The target was a DUF1492 domain-containing protein from Peptostreptococcus: MDKKMVKANLQRVYLIKKNIKTLEEQLMEIDTKIKGGAITYSEKVQTSGLGSTESLMCKAVDLQYKINSIISEKLKLIDEIVGNIYKINDNTLEIILKMRYIDCYNWEKIAEKTGYTIRQVHRLHNRALEKYSHIIEF

The starting binder was a 118-residue nanobody: QVQLVESGGGLVQAGGSLRLSCAASGSIFSIGIMGWYRQAPGKERELVAAILLATGEAYYADSVKGRFTISRDNAKNTVYLQMNSLKPEDTAVYYCAADDFETYEDYWGQGTQVTVSS

The two are predicted to dock like this:
């Protein structure tokens, strides 16, 4: 498998995490409206009293539930990628991939945390990508 | 430094179509993802669609699946958002974004207005 394609498989985590962040911000917006009373306070008082307020609260809670379900599905995708990293069965190579693609550390920080030189981190990264490619190729 | 220039926004009737373009220039060799966000008045900015430049794999927000298509032209360092079956709720400022996979920094365009009238 092309090395560029192998890296792109791991780089999906970055995109998934950005999507999760957006969904979490939507949850916070809904939660703020519920706790701030915007749903209950902005309703027309003349319409029906409690029935209308409870219906809007139910809709808000249902939306939160749907968003959380979507987040859970996306977390499962990340878990699958992490699981494939662990199939390498080489702690050093696994740590390099996790730091790079899961923790999103730049190369200097990986070298600092591992005690390797930057050149050796790149060498280990290349070996890790090779092993990972065999795991995701069927 | 990465510069992103959006084009293609405008006013369209509900059910119509628009195509947004975003051209990237500058230090773009390590840009790995490009995509589109939108922000309607009084709302948070939301991810609409994104594409991995290496593979062409695309992601879409649930609200636009089946109506919007993101695509890339790597030779021109440009991504496109084809927006079909537009609805009034698609009205927003659309921002192009790019993510650098060496530094994990992101870059943003200035935005282009899309207005969908009923």
């Amino acid at each position: 498998m092309d090395k560029k394609m192998v890296k792109a498989n791991l780089q999906r985590v970055y995109l998934i995490k950005k999507n999760i962040k957006t969904l979490e911000e939507q949850l916070m917006e809904i939660d703020t409206k519920i706790k701030g009373g915007a749903i209950t306070y902005s309703e027309k008082v003349q319409t029906s009293g409690l029935g209308s307020t409870e219906s809007l609260m139910c809709k808000a809670v249902d939306l939160q539930y749907k968003i959380n379900s979507i987040i859970s599905e996306k977390l499962k995708l990340i878990d699958e990628i992490v699981g494939n990293i662990y199939k390498i069965n080489d702690n050093t190579l696994e740590i390099i991939l996790k730091m790079r693609y899961i923790d999103c550390y730049n190369w200097e920080k990986i070298a600092e945390k591992t005690g390797y030189t930057i050149r050796q981190v790149h060498r280990l990264h290349n070996r890790a990508l090779e092993k990972y490619s065999h795991i995701i190729e069927f | 430094q990465v510069q992103l220039v959006e084009s293609g926004g405008g006013l369209v009737q509900a059910g119509g179509s628009l195509r947004l373009s975003c051209a990237a220039s500058g230090s773009i060799f390590s840009i790995g993802i490009m995509g589109w966000y939108r922000q309607a008045p009084g709302k948070e900015r939301e991810l609409v669609a994104a594409i991995l430049l290496a593979t062409g794999e695309a992601y879409y927000a649930d609200s636009v699946k089946g109506r919007f298509t993101i695509s890339r032209d790597n030779a021109k360092n440009t991504v496109y958002l084809q927006m079909n079956s537009l609805k009034p709720e698609d009205t927003a400022v659309y921002y192009c974004a790019a993510d650098d996979f060496e530094t994990y920094e992101d870059y943003w365009g200035q935005g282009t207005q899309v207005t969908v009238s009923s």

The site centred on a helical stretch of the target carrying Q11, R12, Y14, L15 and K18, with a second patch running from R100 to W107. The nanobody's CDR1 and CDR2 gathered around target L15, while CDR3 lay over Y14 and reached the second patch. Numbering is sequential along each chain and follows no antibody scheme. All structures and effects on binding here were computed predictions, not measurements.

## Design 1: F101Y

Under F101Y, predicted binding to the target was far worse. In CDR3, F101 had rested against target Q11 and Y14 and made a backbone hydrogen bond to R100. With tyrosine, the nanobody could not be placed reliably. Only a hydroxyl had been added, so the ring's tip may have had little tolerance for extra bulk or polarity.

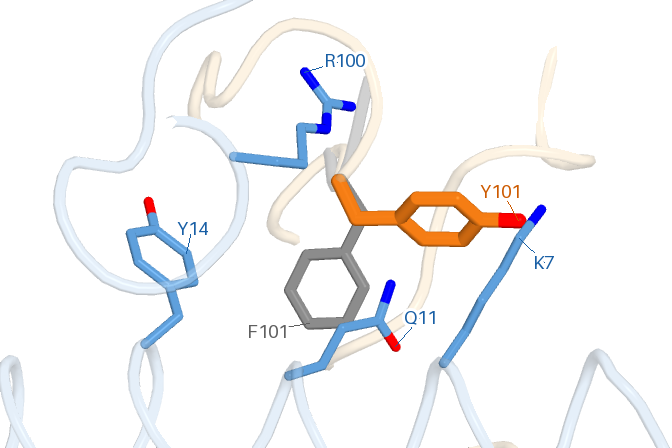
F101Y, with the old side chain in gray, the new one in orange, and target K7, Q11, Y14 and R100 in blue. Here and below, any dashes link polar atoms that lie close in one sampled model; the text goes by what most predictions agree on, which may be fewer bonds.

## Design 2: A54W

A54W seemed to diminish predicted affinity sharply. The small CDR2 alanine had touched target K4, and the tryptophan variant gave no trustworthy complex. An indole was probably too large for that spot.

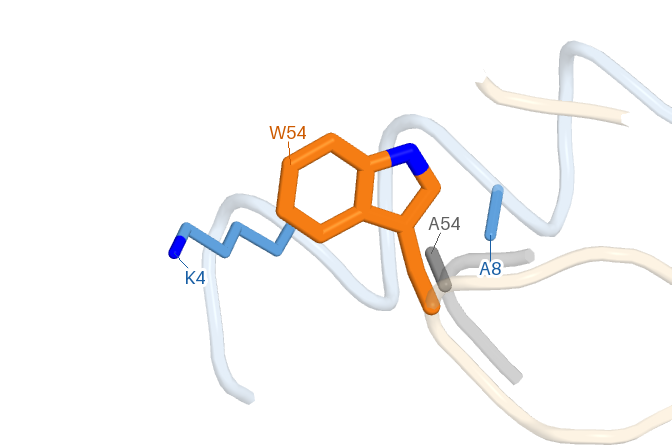
A54W beside target K4 and A8.

## Design 3: Y104M

The bottom line on Y104M was improved binding in the prediction. The CDR3 tyrosine had contacted target Y14, R100, C104 and Y105 and hydrogen-bonded to the R100 backbone. Methionine lay against Y14, C104 and N106 instead. Binder I33 picked up target Y14, while binder L47, A50 and A54 lost their contacts.

A flexible, nonpolar chain may have suited this target loop better than a rigid ring, although the contacts alone did not explain the gain. This design became the parent sequence.

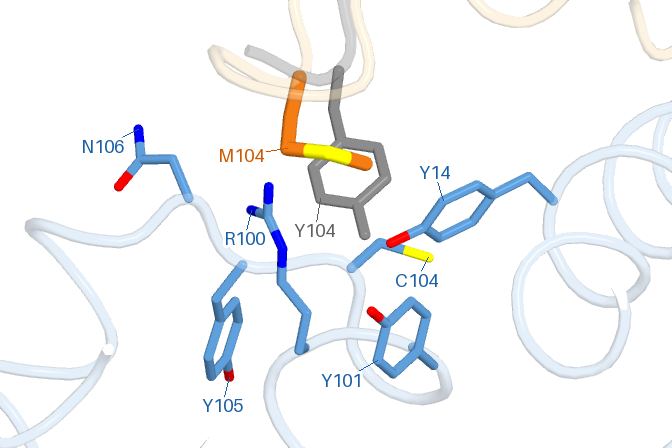
Y104M among target Y14, R100, C104, Y105 and N106.

## Design 4: L52D

With L52D, modelled binding was much worse. The CDR2 leucine had leaned on target R12, and although aspartate could in principle pair with arginine, no dependable binding mode emerged. The position seemed to need nonpolar packing more than a complementary charge.

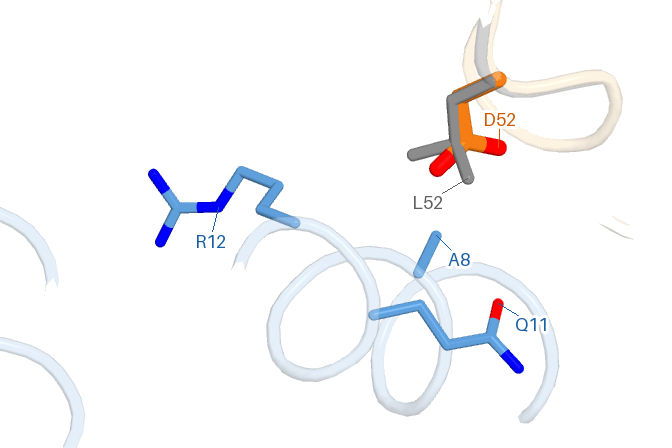
L52D, laid onto the earlier design's pose, near target A8, Q11 and R12.

## Design 5: Y59H

Y59H appeared to lower computed affinity. In the parent sequence, this CDR2 tyrosine spanned target L15 and N19, whereas histidine kept only L15. Binder E102 also lost its backbone hydrogen bond to target R100, though binder L47 and T55 gained contacts with N19 and M5, respectively. A smaller, more polar ring was plausibly a poorer cover for the target's leucine.

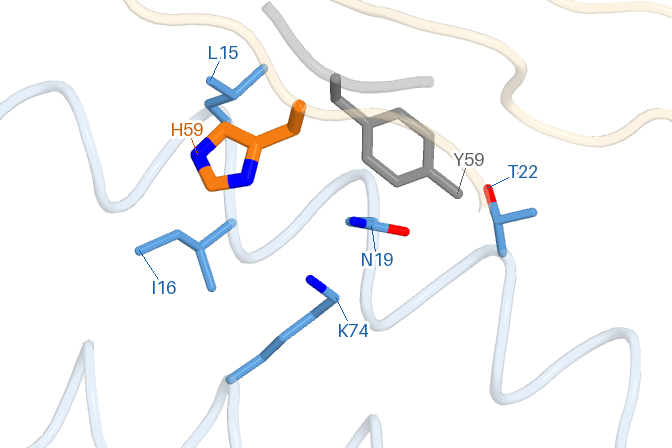
Y59H with target L15, I16, N19 and T22.

## Design 6: I33V

For I33V, the prediction was far poorer binding. I33 in CDR1 had touched target Y14, L15 and K18, at the heart of the site, and valine left the nanobody without a convincing placement. Since valine is just one methylene smaller, the isoleucine's full reach probably mattered.

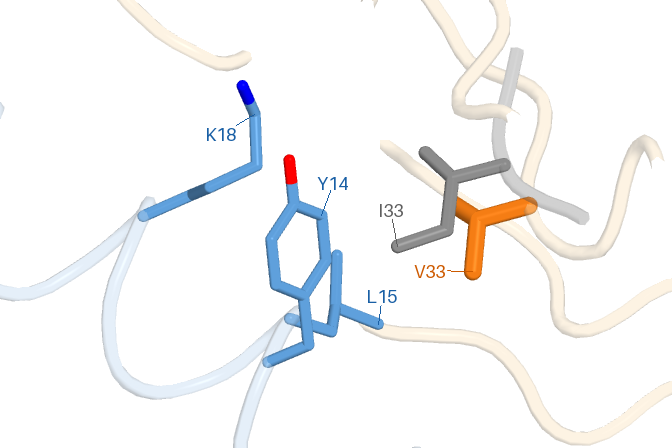
I33V facing target Y14, L15 and K18.

## Design 7: Y59W

Under Y59W, predicted binding was essentially unaffected. Tryptophan retained the tyrosine's contacts with target L15 and N19, extended to T22 and added a hydrogen bond to N19. There was evidently room for a larger ring, but the extra contacts brought no clear benefit, and the parent sequence kept tyrosine.

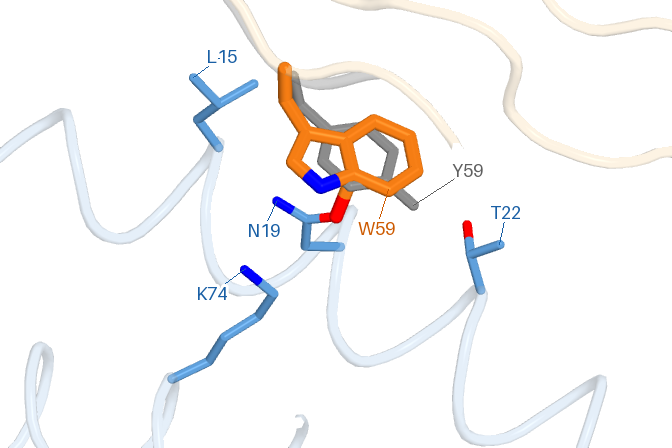
Y59W alongside target L15, N19, T22 and K74.

## Design 8: G32D+D99V

G32D+D99V seemed to enhance modelled affinity. In CDR1, glycine had made no lasting contact, whereas D32 settled against target Q11. In CDR3, the valine traded D99's salt bridge with target K18 for packing against Y14. Elsewhere, framework E44 and E46 reached target E25 and T22, and binder A50 regained L15.

A new contact at Q11 and a more hydrophobic neighbour for Y14 could each have helped, but this design did not separate them. Both substitutions joined M104 in the parent sequence.

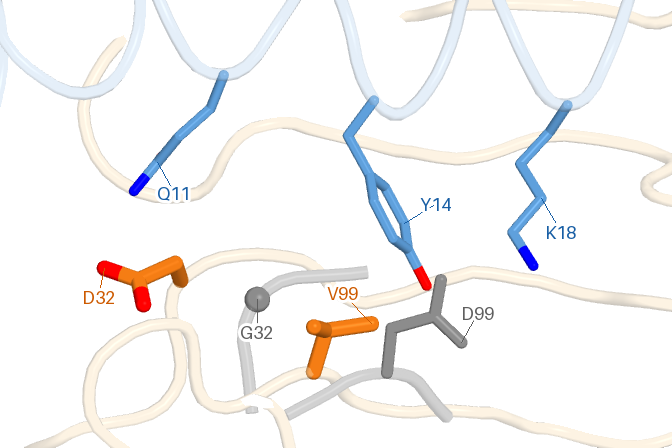
G32D+D99V around target Q11, Y14 and K18.

## Design 9: A54G+M104Y

The computed verdict on A54G+M104Y was much poorer binding. Alanine had sat against target K4 in the parent sequence, while glycine only grazed K4, M5 and A8. M104 had merely brushed target R100 and C104, and tyrosine recovered its broad original contacts, including the hydrogen bond to R100. At target N19, a hydrogen bond from binder Y59 replaced the backbone one from Y60.

Tyrosine had already fared worse than methionine at 104, and losing the alanine's methyl may have added to the cost.

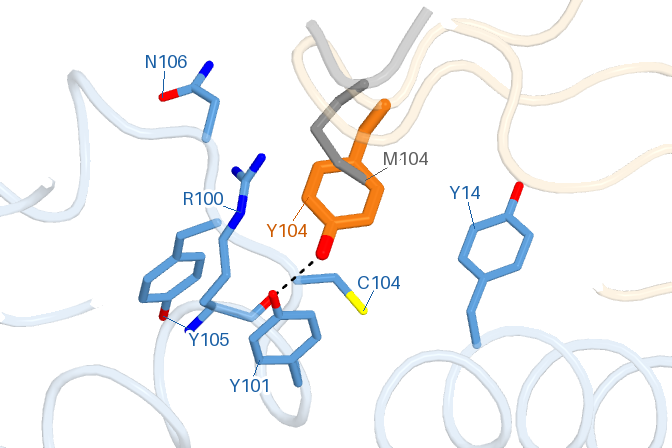
M104Y near target Y14, R100, C104 and Y105.

## Design 10: F101L+D106T

With F101L+D106T, binding was predicted to be worse. Leucine preserved the phenylalanine's contacts with target Q11, Y14 and R100, and threonine at CDR3 position 106 skimmed Y14 just as aspartate had. Only the contact between framework L47 and target K18 disappeared. The contacts explained little here, though leucine may have matched Y14 less well than a flat ring did.

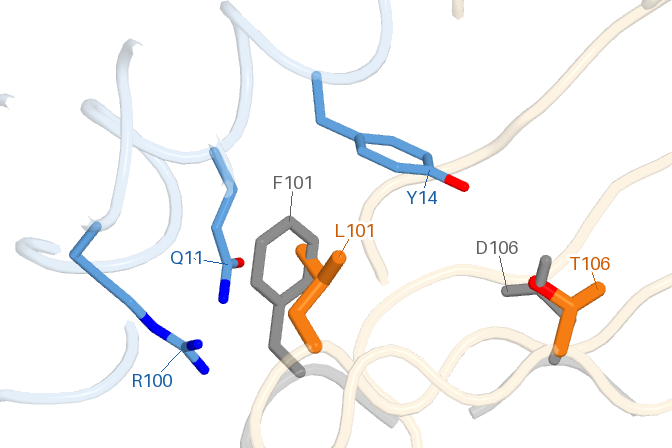
F101L+D106T beside target Q11, Y14 and R100.

## Design 11: L52N+V99D

L52N+V99D appeared to cut expected affinity severely. In the parent sequence, L52 lay against target A8 and L15, and V99 against Y14. The variant had no reliable docking geometry. Both substitutions put polar groups where hydrocarbon had met the target, so either could have been responsible, and the result echoed L52D.

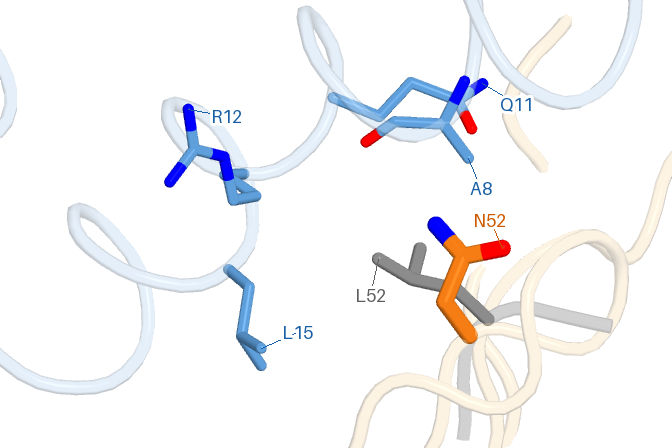
L52N with target A8, Q11, R12 and L15.

## Design 12: D32R

The bottom line on D32R was far poorer predicted binding. Aspartate had nestled against target Q11, and with arginine the complex could not be modelled with confidence. A long, positive side chain may have been unwelcome beside a helix already rich in lysine and arginine.

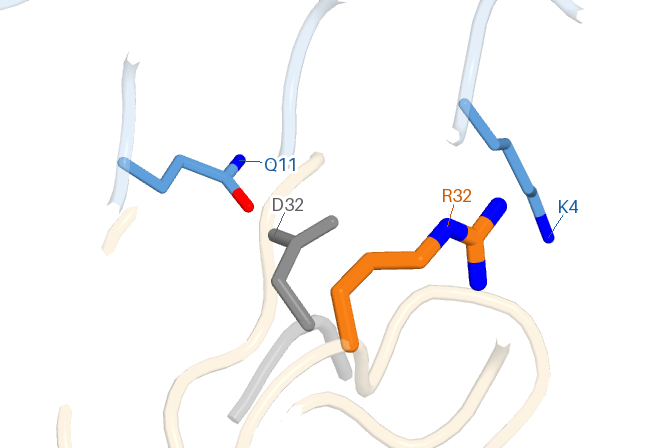
D32R, superposed on the earlier design's pose, near target K4 and Q11.

## Design 13: F101W+D106I

Under F101W+D106I, computed binding was much worse. F101 had engaged target Q11, Y14 and R100, while D106 had only a glancing contact with Y14. No credible arrangement was found for the variant. Given F101Y, crowding by the larger ring was the likelier cause, but the isoleucine could not be ruled out.

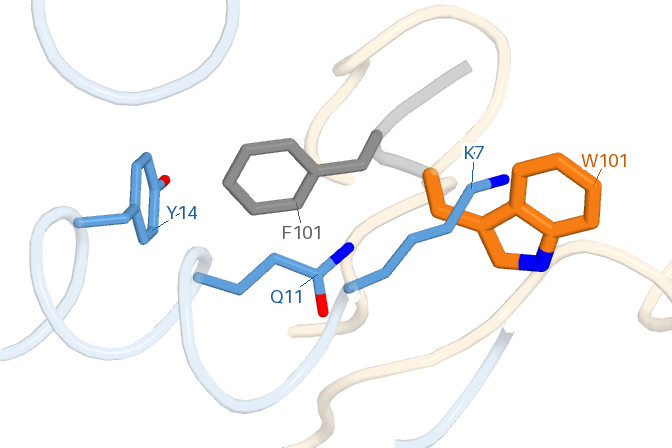
F101W, overlaid on the earlier design's pose, with target K7, Q11 and Y14.

## Design 14: D32G

D32G seemed to weaken predicted affinity greatly. The contact with target Q11 vanished, glycine found no consistent partner, and the nanobody adopted a different pose. Because V99 stayed in place, this reversion showed that D32 mattered in its own right in this background, perhaps by holding Q11 or by restraining CDR1.

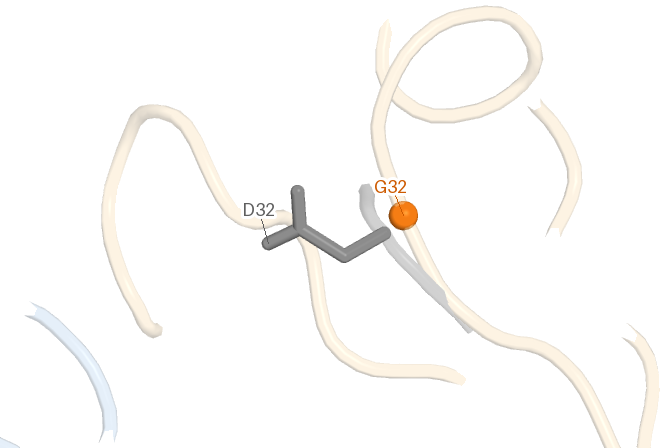
D32G, with the old binder laid onto the new pose and no target residue near enough to draw.

## Design 15: F101Q+M104I

For F101Q+M104I, the prediction was much poorer binding. Glutamine kept the backbone hydrogen bond to target R100 but lost the packing against Q11 and Y14. Isoleucine contacted target R100 and N106, where methionine had lightly touched R100 and C104. Binder D32 gained a hydrogen bond to Q11, but framework E44, E46 and L47 lost their hold on the target helix. Removing the phenyl ring was a plausible cause, although neither substitution was tested alone.

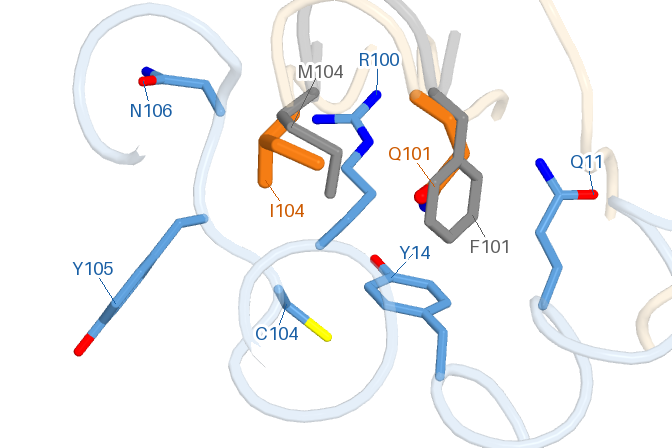
F101Q+M104I among target Q11, Y14, R100, C104 and N106.

## Design 16: Y59F

Under Y59F, predicted binding to the target was better. Phenylalanine covered target R12 and L15 just as tyrosine had in the parent sequence, and binder D32 gained a hydrogen bond to target Q11. Taken with the histidine and tryptophan results, this suggested that position 59 contributed mainly a hydrophobic ring and had no need of the hydroxyl. The substitution was kept.

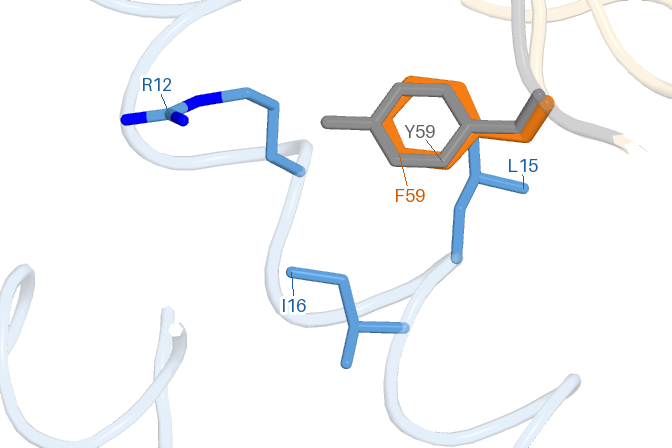
Y59F against target R12, L15 and I16.

## The resulting nanobody

The best design overall was design 16, carrying G32D+Y59F+D99V+Y104M. Its interface was modelled with confidence, and its predicted binding was far better than that of the starting nanobody.

Its sequence was: QVQLVESGGGLVQAGGSLRLSCAASGSIFSIDIMGWYRQAPGKERELVAAILLATGEAFYADSVKGRFTISRDNAKNTVYLQMNSLKPEDTAVYYCAAVDFETMEDYWGQGTQVTVSS

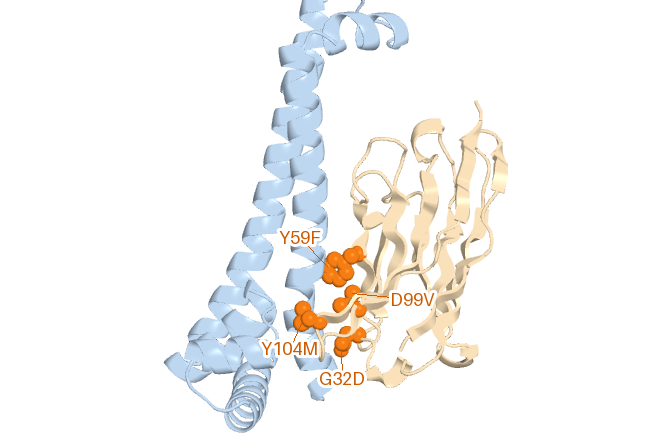
The whole final complex, with the target in pale blue, the binder in pale orange and the side chains that differ from the start as orange spheres.

## What this target wanted

The predictions favored a closely fitted, nonpolar cover over target Y14 and L15. On the binder, that meant isoleucine at 33, leucine at 52 and phenylalanine at both 59 and 101. Valine at 99 belonged to the same cover, although it was never tested alone. At 104, facing the target's C104 loop, flexible methionine was preferred to tyrosine, and at 54 a small alanine was preferred to tryptophan.

Around this core, the favored contacts were polar. Aspartate at 32, hydrogen-bonded to target Q11, had the clearest support. In the final model, binder E102 also hydrogen-bonded to target R100 and W107, D106 to Y14 and Y60 to N19, while binder D62 formed a salt bridge with K74, but their individual contributions were not isolated.

The predictions argued against shortening I33, putting a polar side chain at 52, using histidine at 59, or placing glycine or arginine at 32. Every design that replaced F101 fared worse, though only tyrosine was tried by itself. Extra contacts from a larger ring, as with W59 or Y104, did not improve predicted binding, so side-chain size and polarity appeared to be better guides than the number of target residues touched.